# Recognizing a thioredoxin-like domain with an antibody Fv

The target is a thioredoxin-like fold domain-containing protein from Candidatus Giovannonibacteria, possibly just one domain of it. All structures and binding effects described here were predicted by computation, and none was measured at the bench.

Target sequence: MASLQSLSVPGCVECKKFDDWWSKNSPLFPGVKYEKIVMGEDPRWQELVLKYQIMSSPGILVDGELFSSGGVNTAKLTEKLSAIGGSALGGKELGG

Starting antibody Fv: VH: EVQLVESGGGLVKPGGSLKLSCAASGFTFSDYLMSWVRQSPEKRLEWVATITKDGSGTYYPDSVKGRFTISRDNAKNTLYLQMSSLRSDDTAIYYCTRKTKYDTALAYWGQGTILTVSS VL: DIVVTQSPKFMSTSAGDRVSITCKARQDVYDFLNWYQQKPGQSPKLLIYRASNRHTGVPDRFTGSGSGTDFTLTISSVQSEDVADYFCQQGLKALTTFGAGTKLELK

Computed backbone of the complex, before any changes:
Amino acid sequence: MASLQSLSVPGCVECKKFDDWWSKNSPLFPGVKYEKIVMGEDPRWQELVLKYQIMSSPGILVDGELFSSGGVNTAKLTEKLSAIGGSALGGKELGG
Amino acid sequence: EVQLVESGGGLVKPGGSLKLSCAASGFTFSDYLMSWVRQSPEKRLEWVATITKDGSGTYYPDSVKGRFTISRDNAKNTLYLQMSSLRSDDTAIYYCTRKTKYDTALAYWGQGTILTVSS
Amino acid sequence: DIVVTQSPKFMSTSAGDRVSITCKARQDVYDFLNWYQQKPGQSPKLLIYRASNRHTGVPDRFTGSGSGTDFTLTISSVQSEDVADYFCQQGLKALTTFGAGTKLELK
Repeated sequence: MASLQSLSVPGCVECKKFDDWWSKNSPLFPGVKYEKIVMGEDPRWQELVLKYQIMSSPGILVDGELFSSGGVNTAKLTEKLSAIGGSALGGKELGG
Repeated sequence: EVQLVESGGGLVKPGGSLKLSCAASGFTFSDYLMSWVRQSPEKRLEWVATITKDGSGTYYPDSVKGRFTISRDNAKNTLYLQMSSLRSDDTAIYYCTRKTKYDTALAYWGQGTILTVSS
Repeated sequence: DIVVTQSPKFMSTSAGDRVSITCKARQDVYDFLNWYQQKPGQSPKLLIYRASNRHTGVPDRFTGSGSGTDFTLTISSVQSEDVADYFCQQGLKALTTFGAGTKLELK
């Protein structure tokens, strides 16, 4: 199972773009656990910003490592998430 | 009530070393990032160190990196600043500060402890 | 480091006047900009956090505004107890930085 975290600031344009993209595309990644970390509200945000020296929002973490900060290259993110899961469109293996 | 009480300041010659302590009470110490901020005789405020909740991460500006070491003992509710290779421009009041749980505002400051570096 | 530039450095005003202090960040800090008051012989005290939120116990005459790179602290009617140094602080980046300060005095 892969993890995807975004460090987002309320009202940030690039954060809104990523939110919209994920909302539309998350069904393609059923093996990905997603979590939004709101900067200024989530108690974990300061240590993550410190660790990765994040300068721009959103900060995108894949399996606990920095993927990007600022604008998100969703094609490259799709490749990254697909490679980890072995099949992005193969989907989640549910009780079947 | 939150209390932060610094100690260990004094007069030190250039090149010397000194360790500051900050006793914390009135909150769960291990839940918060802690910082040291100093104020020069000219009243300029400068952040000098931050430490993560469990002590695993420490961060410094270039002005003190390599010379200062922040640490904490969560069992004793105490924050430390080990200073070495001291210079005259390290002369300042050193404040222990606590960040809020959710943002970077420094809502709590100790009374400060004075370091004077002079030949 | 995100440099923050505070102005003016010094301000002499009359009681009851409206005054404004500005803080400019070189880079977008969103709303992670804080203001502090330091009275003579005291430690700094938090006035405003996240650009516009008054800390507990701060009088209504203190107002913070702005976002991104340009921020203002306004005192709508200066009182004698407002004689102090005022500092802004950007709190977005790990390497937090303070403005150089503004000394407010009464004429």

The site combined a helical stretch (W45, Q46, E47, V49, L50, K51) with loops around V9, M39 to P43, and Q53 to S57. Numbering is sequential along each chain. Antibody residues are marked heavy or light; unmarked residues are the target's. Each variant was compared with the baseline, the best design up to that point.

## 1. Heavy L33W + T104V

Heavy L33, in CDR-H1, lay against Q46 and E47, while heavy T104, in CDR-H3, touched W45 and Q46. The variant was far inferior by the score and could not be placed reliably. Tryptophan may have crowded the helix, though neither swap was tested alone.

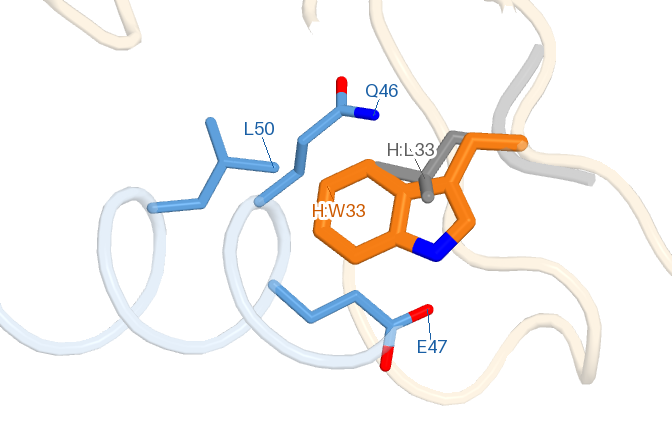
Heavy L33W overlaid on the baseline pose near Q46, E47 and L50, with the old side chain gray, the new one orange and target residues blue. These views use one predicted model apiece and draw its polar contacts as dashes; the text follows the consensus of the predictions, so the two can differ.

## 2. Heavy G57S + light A94W

Heavy G57, in CDR-H2, had no lasting target contact; light A94, in CDR-L3, touched L50. By the score, this pair was markedly inferior. No dependable pose emerged to show whether losing glycine's flexibility or adding bulk mattered more.

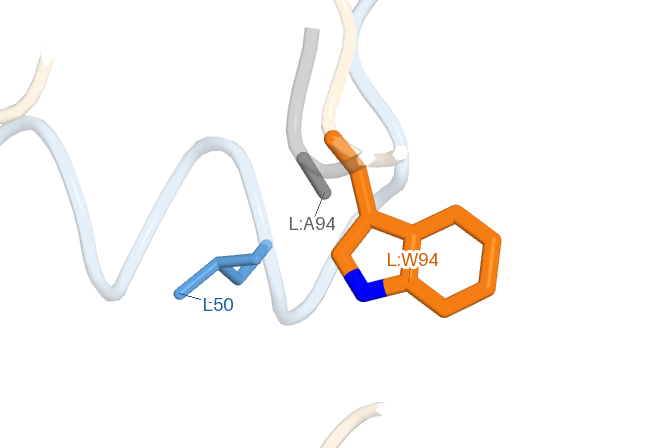
Light A94W overlaid on the baseline pose beside L50.

## 3. Heavy T104N + light A94W

The same light swap beside L50 was paired with asparagine at heavy 104, where threonine met W45 and Q46. The result was again far inferior, with an uncertain pose. The shared tryptophan might have fitted poorly in this version of CDR-L3.

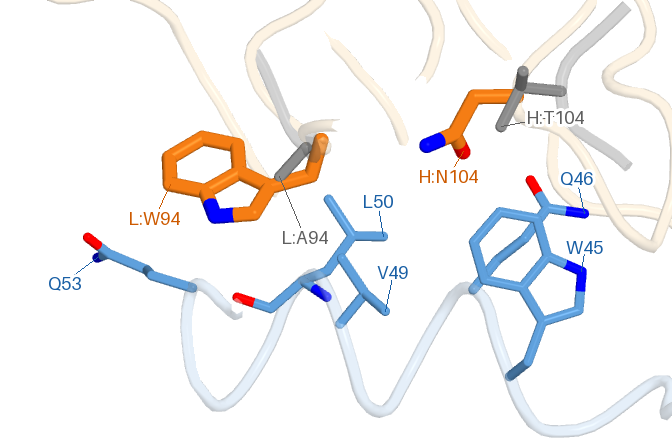
Light A94W and heavy T104N overlaid on the baseline pose near W45, Q46 and L50.

## 4. Heavy K53E

Heavy K53, in CDR-H2, hydrogen-bonded to the backbone of P43, lay against E47 and bonded to it through its own backbone. Reversing the charge gave a greatly inferior score and no trustworthy pose. Glutamate was probably repelled by E47, and could not donate a hydrogen bond as lysine had.

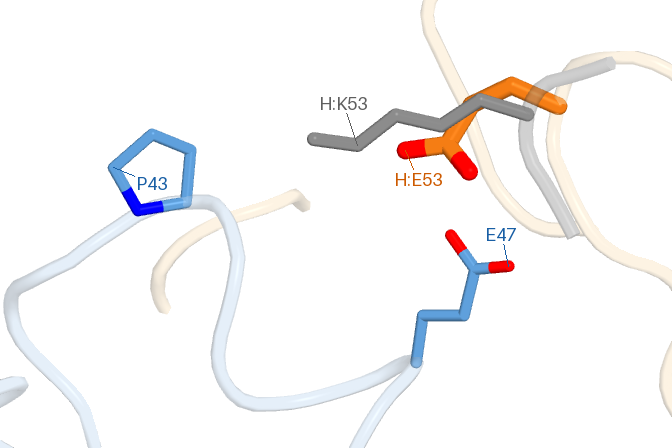
Heavy K53E with P43 and E47.

## 5. Heavy Y59L + Y102A

Heavy Y59, in CDR-H2, rested on L50. Heavy Y102, in CDR-H3, covered E41 and P43, its backbone bonding to W45. The variant proved far inferior, and its placement was unresolved. Removing both rings plausibly cost too much packing surface.

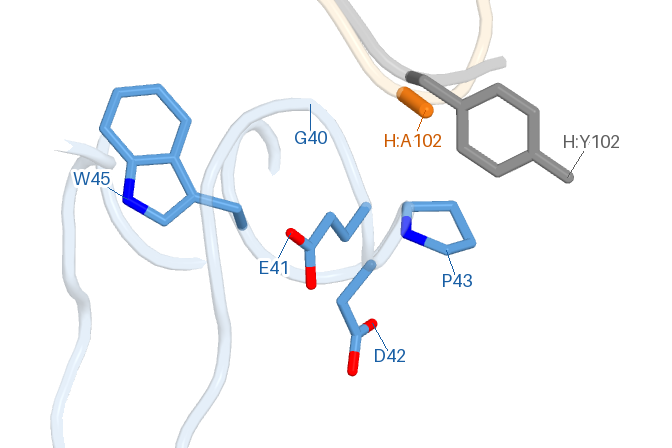
Heavy Y102A near E41, P43 and W45.

## 6. Heavy L33K

Lysine replaced the leucine lying against Q46 and E47. The score was heavily inferior, with no reliable pose. Despite the nearby acid, this position seemed to prefer a compact nonpolar group, perhaps because burying a charge is costly.

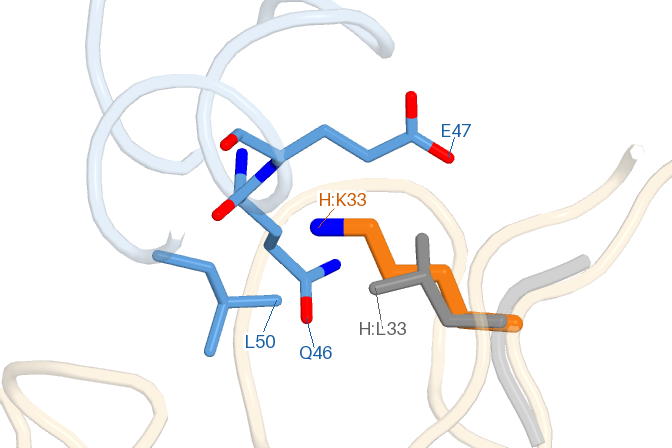
Heavy L33K overlaid on the baseline pose near Q46, E47 and L50.

## 7. Heavy T52L + T104V

Heavy T52, in CDR-H2, touched E47, and heavy T104 touched W45 and Q46. Making both nonpolar was inferior by the score. The new side chains kept the same partners, so contacts did not explain the decline. The pose did survive heavy T104V here, casting suspicion on heavy L33W in variant 1.

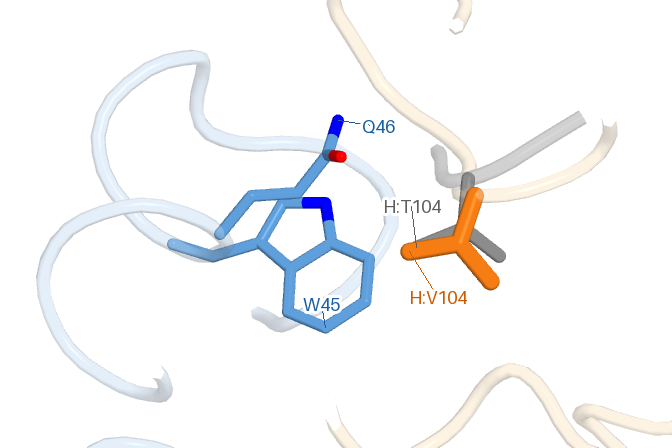
Heavy T104V against W45 and Q46.

## 8. Heavy K99I + T100D

In CDR-H3, heavy K99 only grazed Q46, while heavy T100 bonded to it through the backbone. This variant was superior by the score and became the baseline.

Both positions kept their contacts, but their neighbors changed. The heavy K101 backbone bonded to W45, heavy T104 bonded to Q46, and heavy Y102 reached G40. Heavy K53 lost its P43 bond and E47 packing, and heavy D103 its Q46 bond. The pair probably acted by reseating the loop, and neither swap could be credited alone.

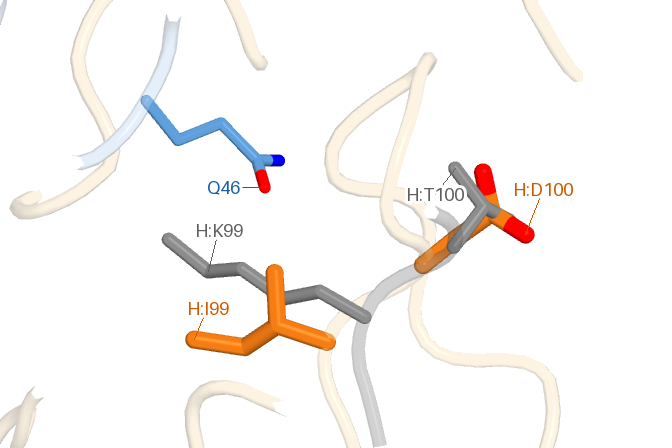
Heavy T100D and K99I beside Q46.

## 9. Heavy D100N + light L92I

Heavy D100 made a backbone bond to Q46, and light L92, in CDR-L3, touched M39. These conservative swaps scored as inferior. Both contacts persisted, but the heavy K101 backbone switched from W45 to Q46, and heavy T104 traded its Q46 bond for packing on W45. Small changes in charge or branching apparently sufficed to shift CDR-H3.

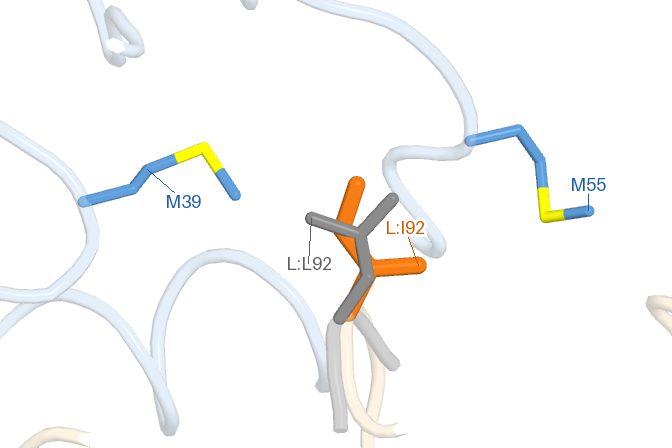
Light L92I near M39 and M55.

## 10. Heavy D100H + Y102Q

Besides the heavy D100 bond to Q46, these swaps involved heavy Y102, which spanned G40, E41 and P43 and bonded to W45. The outcome was far inferior. Histidine retained the backbone bond, but glutamine touched only G40. Losing the ring was a likely cause, although histidine may have contributed.

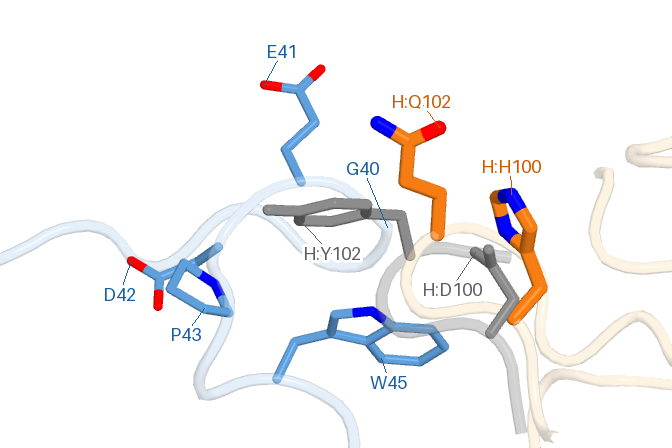
Heavy Y102Q and D100H near G40, E41, P43 and W45.

## 11. Light K93G + A94W

Light K93 lay against M55, and light A94 against L50. The score rated the pair superior, and both swaps were carried forward.

Light W94 spread across V49, L50, Q53 and M55 and formed a backbone-to-backbone hydrogen bond with I54; light G93 merely brushed the target. Heavy T50 gained L50, and the heavy K101 and D103 backbones bonded to Q46, while the contacts gained in variant 8 disappeared. The same tryptophan had fared badly in variants 2 and 3. Glycine may have given it room, although the heavy chain also differed.

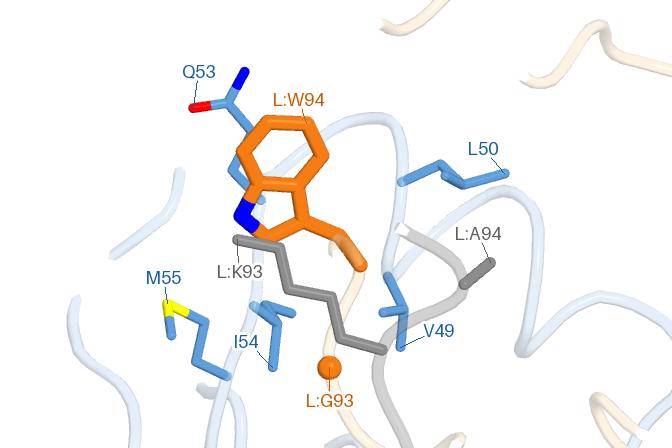
Light A94W and K93G with V49, L50, Q53, I54 and M55, the old binder overlaid on the new pose.

## 12. Light F32W + W94F

Light F32, in CDR-L1, nestled among V9, M39, G40 and W45, while light W94 covered the patch from V49 to M55. Exchanging the rings was sharply inferior. Light W32 lost V9, and light F94 shifted toward W45 and Q46, giving up Q53, M55 and the I54 bond. Heavy Y102 and T104 also lost contacts, suggesting a broadly displaced interface.

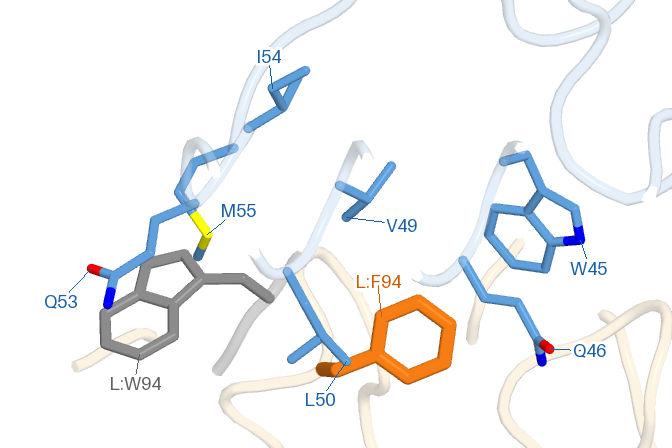
Light W94F near W45, Q46, V49, L50 and M55.

## 13. Heavy T52L + light W94F

The smaller ring at light 94 was now paired with leucine in place of heavy T52, beside E47. By the score, the variant was inferior. Leucine still touched E47, and phenylalanine kept the I54 bond and most packing but missed M55. Either swap could have been responsible; the milder decline hinted that light F32W had harmed variant 12.

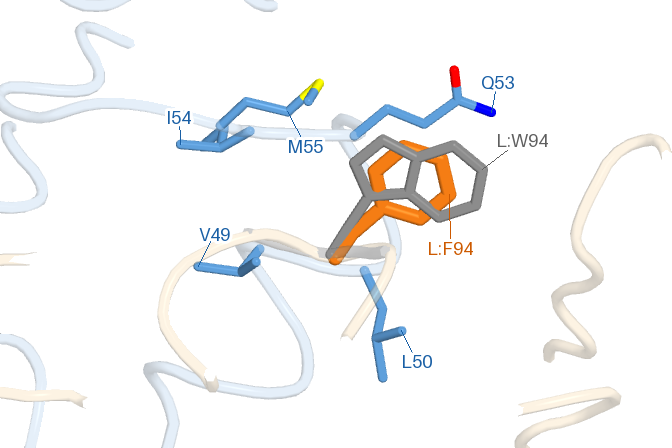
Light W94F with V49, L50, Q53, I54 and M55.

## 14. Heavy D103L + light Y30M

Heavy D103 bonded to Q46 through its backbone. Light Y30, in CDR-L1, touched V9, C12 and S57 and bonded to the S57 backbone. A far inferior score followed. Leucine made no lasting contact, methionine only skimmed S57, and heavy K101 and Y102 lost their backbone bonds. Both loops appeared to lose their footing, with methionine supplying neither tyrosine's ring nor its hydroxyl.

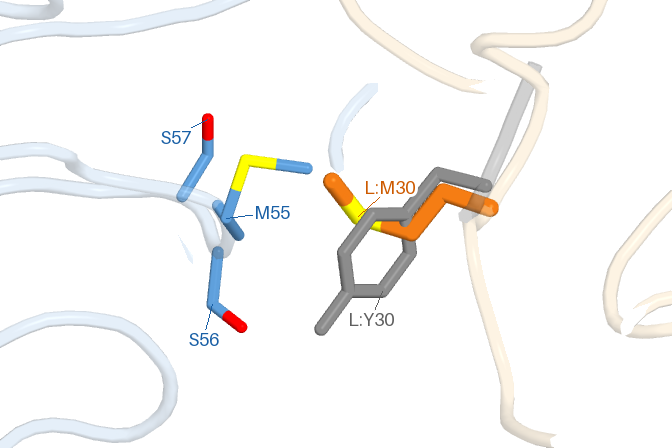
Light Y30M near M55, S56 and S57, the old binder overlaid on the new pose.

## 15. Heavy T52A

Alanine shortened the side chain resting on E47. This single swap was inferior by the score. Alanine scarcely reached E47, suggesting that threonine's modest bulk, and perhaps its hydroxyl, was useful.

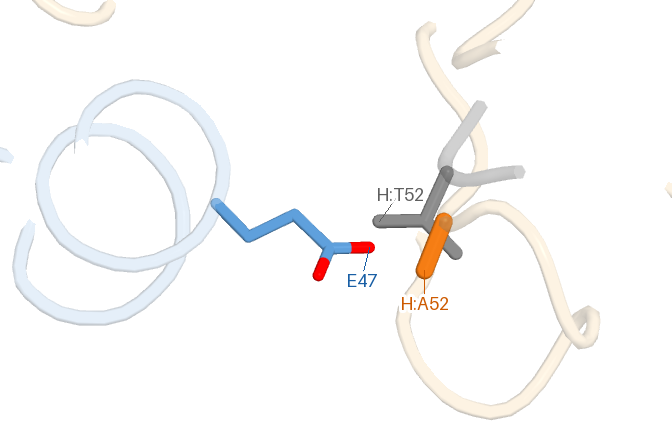
Heavy T52A beside E47.

## 16. Heavy T52Y + light W94D

Heavy T52 met E47, and light W94 covered V49, L50, Q53 and M55. The variant came out vastly inferior, without a credible pose. Aspartate was a poor chemical match for that largely nonpolar patch, and tyrosine may have crowded E47.

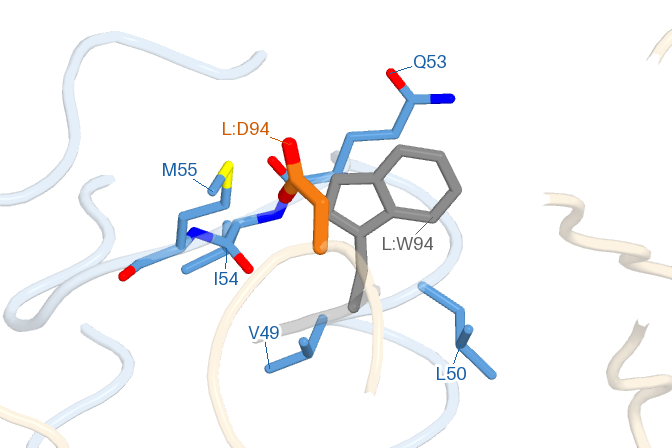
Light W94D overlaid on the baseline pose near V49, L50 and M55.

## 17. Light W94P

Proline replaced the tryptophan that covered this patch and bonded to I54. The score was inferior. Proline touched the same side chains, but the I54 bond vanished, plausibly because proline lacks a backbone NH and constrains the loop. Heavy T50 also lost L50, and heavy K101 and D103 lost their Q46 bonds.

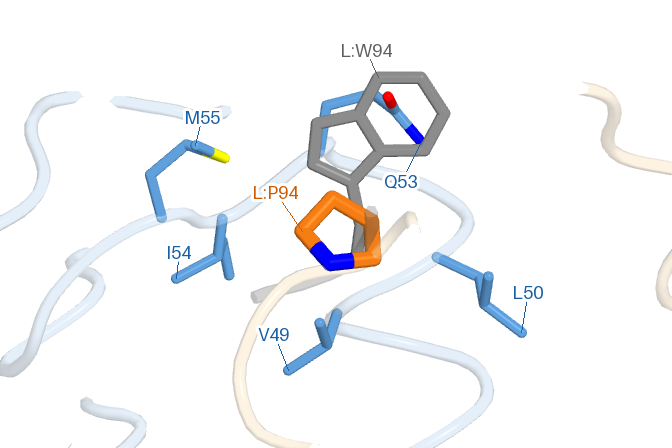
Light W94P with V49, L50, Q53, I54 and M55.

## 18. Heavy T104N

In this baseline, heavy T104 touched only W45. Asparagine proved superior by the score and was kept.

It preserved that packing and added a hydrogen bond to Q46, probably because its amide reached farther than threonine's hydroxyl. The heavy K101 backbone moved from Q46 to W45, while heavy Y102 lost its P43 and W45 contacts. Both swaps of variant 3 were now present, so their effect evidently depended on the surrounding residues.

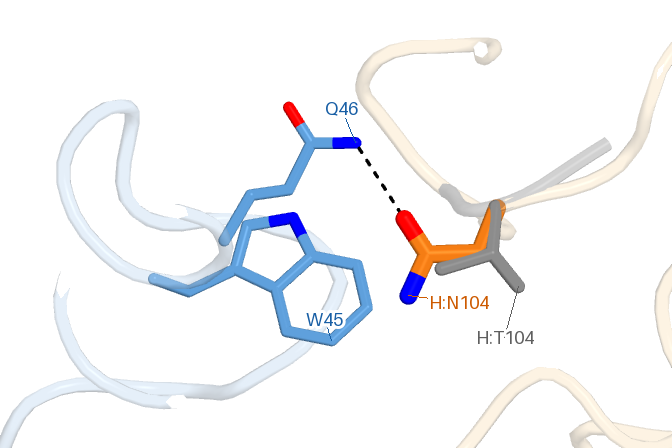
Heavy T104N with W45 and Q46.

## What the predictions favor for this target

Variant 18 was the best design, far superior to the start by the score and with a confidently predicted interface. It carried heavy K99I + T100D + T104N and light K93G + A94W.

Final Fv: VH: EVQLVESGGGLVKPGGSLKLSCAASGFTFSDYLMSWVRQSPEKRLEWVATITKDGSGTYYPDSVKGRFTISRDNAKNTLYLQMSSLRSDDTAIYYCTRIDKYDNALAYWGQGTILTVSS VL: DIVVTQSPKFMSTSAGDRVSITCKARQDVYDFLNWYQQKPGQSPKLLIYRASNRHTGVPDRFTGSGSGTDFTLTISSVQSEDVADYFCQQGLGWLTTFGAGTKLELK

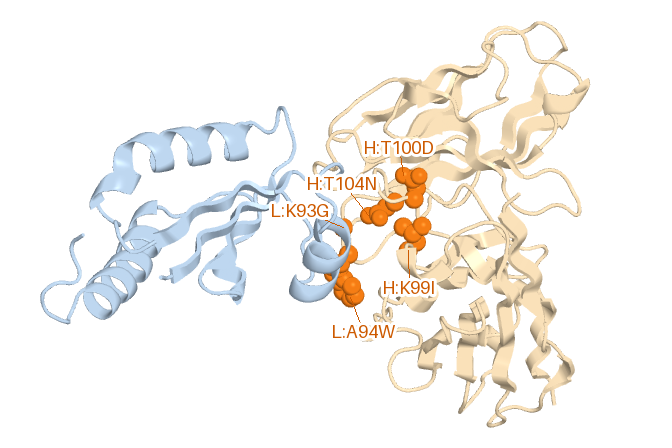
The final complex, with the target pale blue, the binder pale orange and side chains changed from the start as orange spheres.

The predictions favored tryptophan at light 94, next to glycine at 93, covering V49, L50 and M55 with its backbone free to bond to I54. At W45 and Q46 they favored CDR-H3 hydrogen bonds, from the backbones of heavy D100 and K101 and from the small polar heavy N104. Around E47, compact heavy L33 and T52 and positively charged heavy K53 fared best.

Aromatics held the remaining surface: light Y30 at V9, C12 and S57, light F32 at M39 and W45, and heavy Y59 at L50 and K51. These were changed only in paired swaps, as was heavy Y102, whose contacts faded in the final design, so their individual importance remained uncertain.

The predictions disfavored an acid at heavy 53, lysine at heavy 33, alanine at heavy 52 and proline at light 94. Paired swaps also argued against extra bulk at heavy 33, heavy 52 or light 32, and against an acid on the nonpolar patch around L50.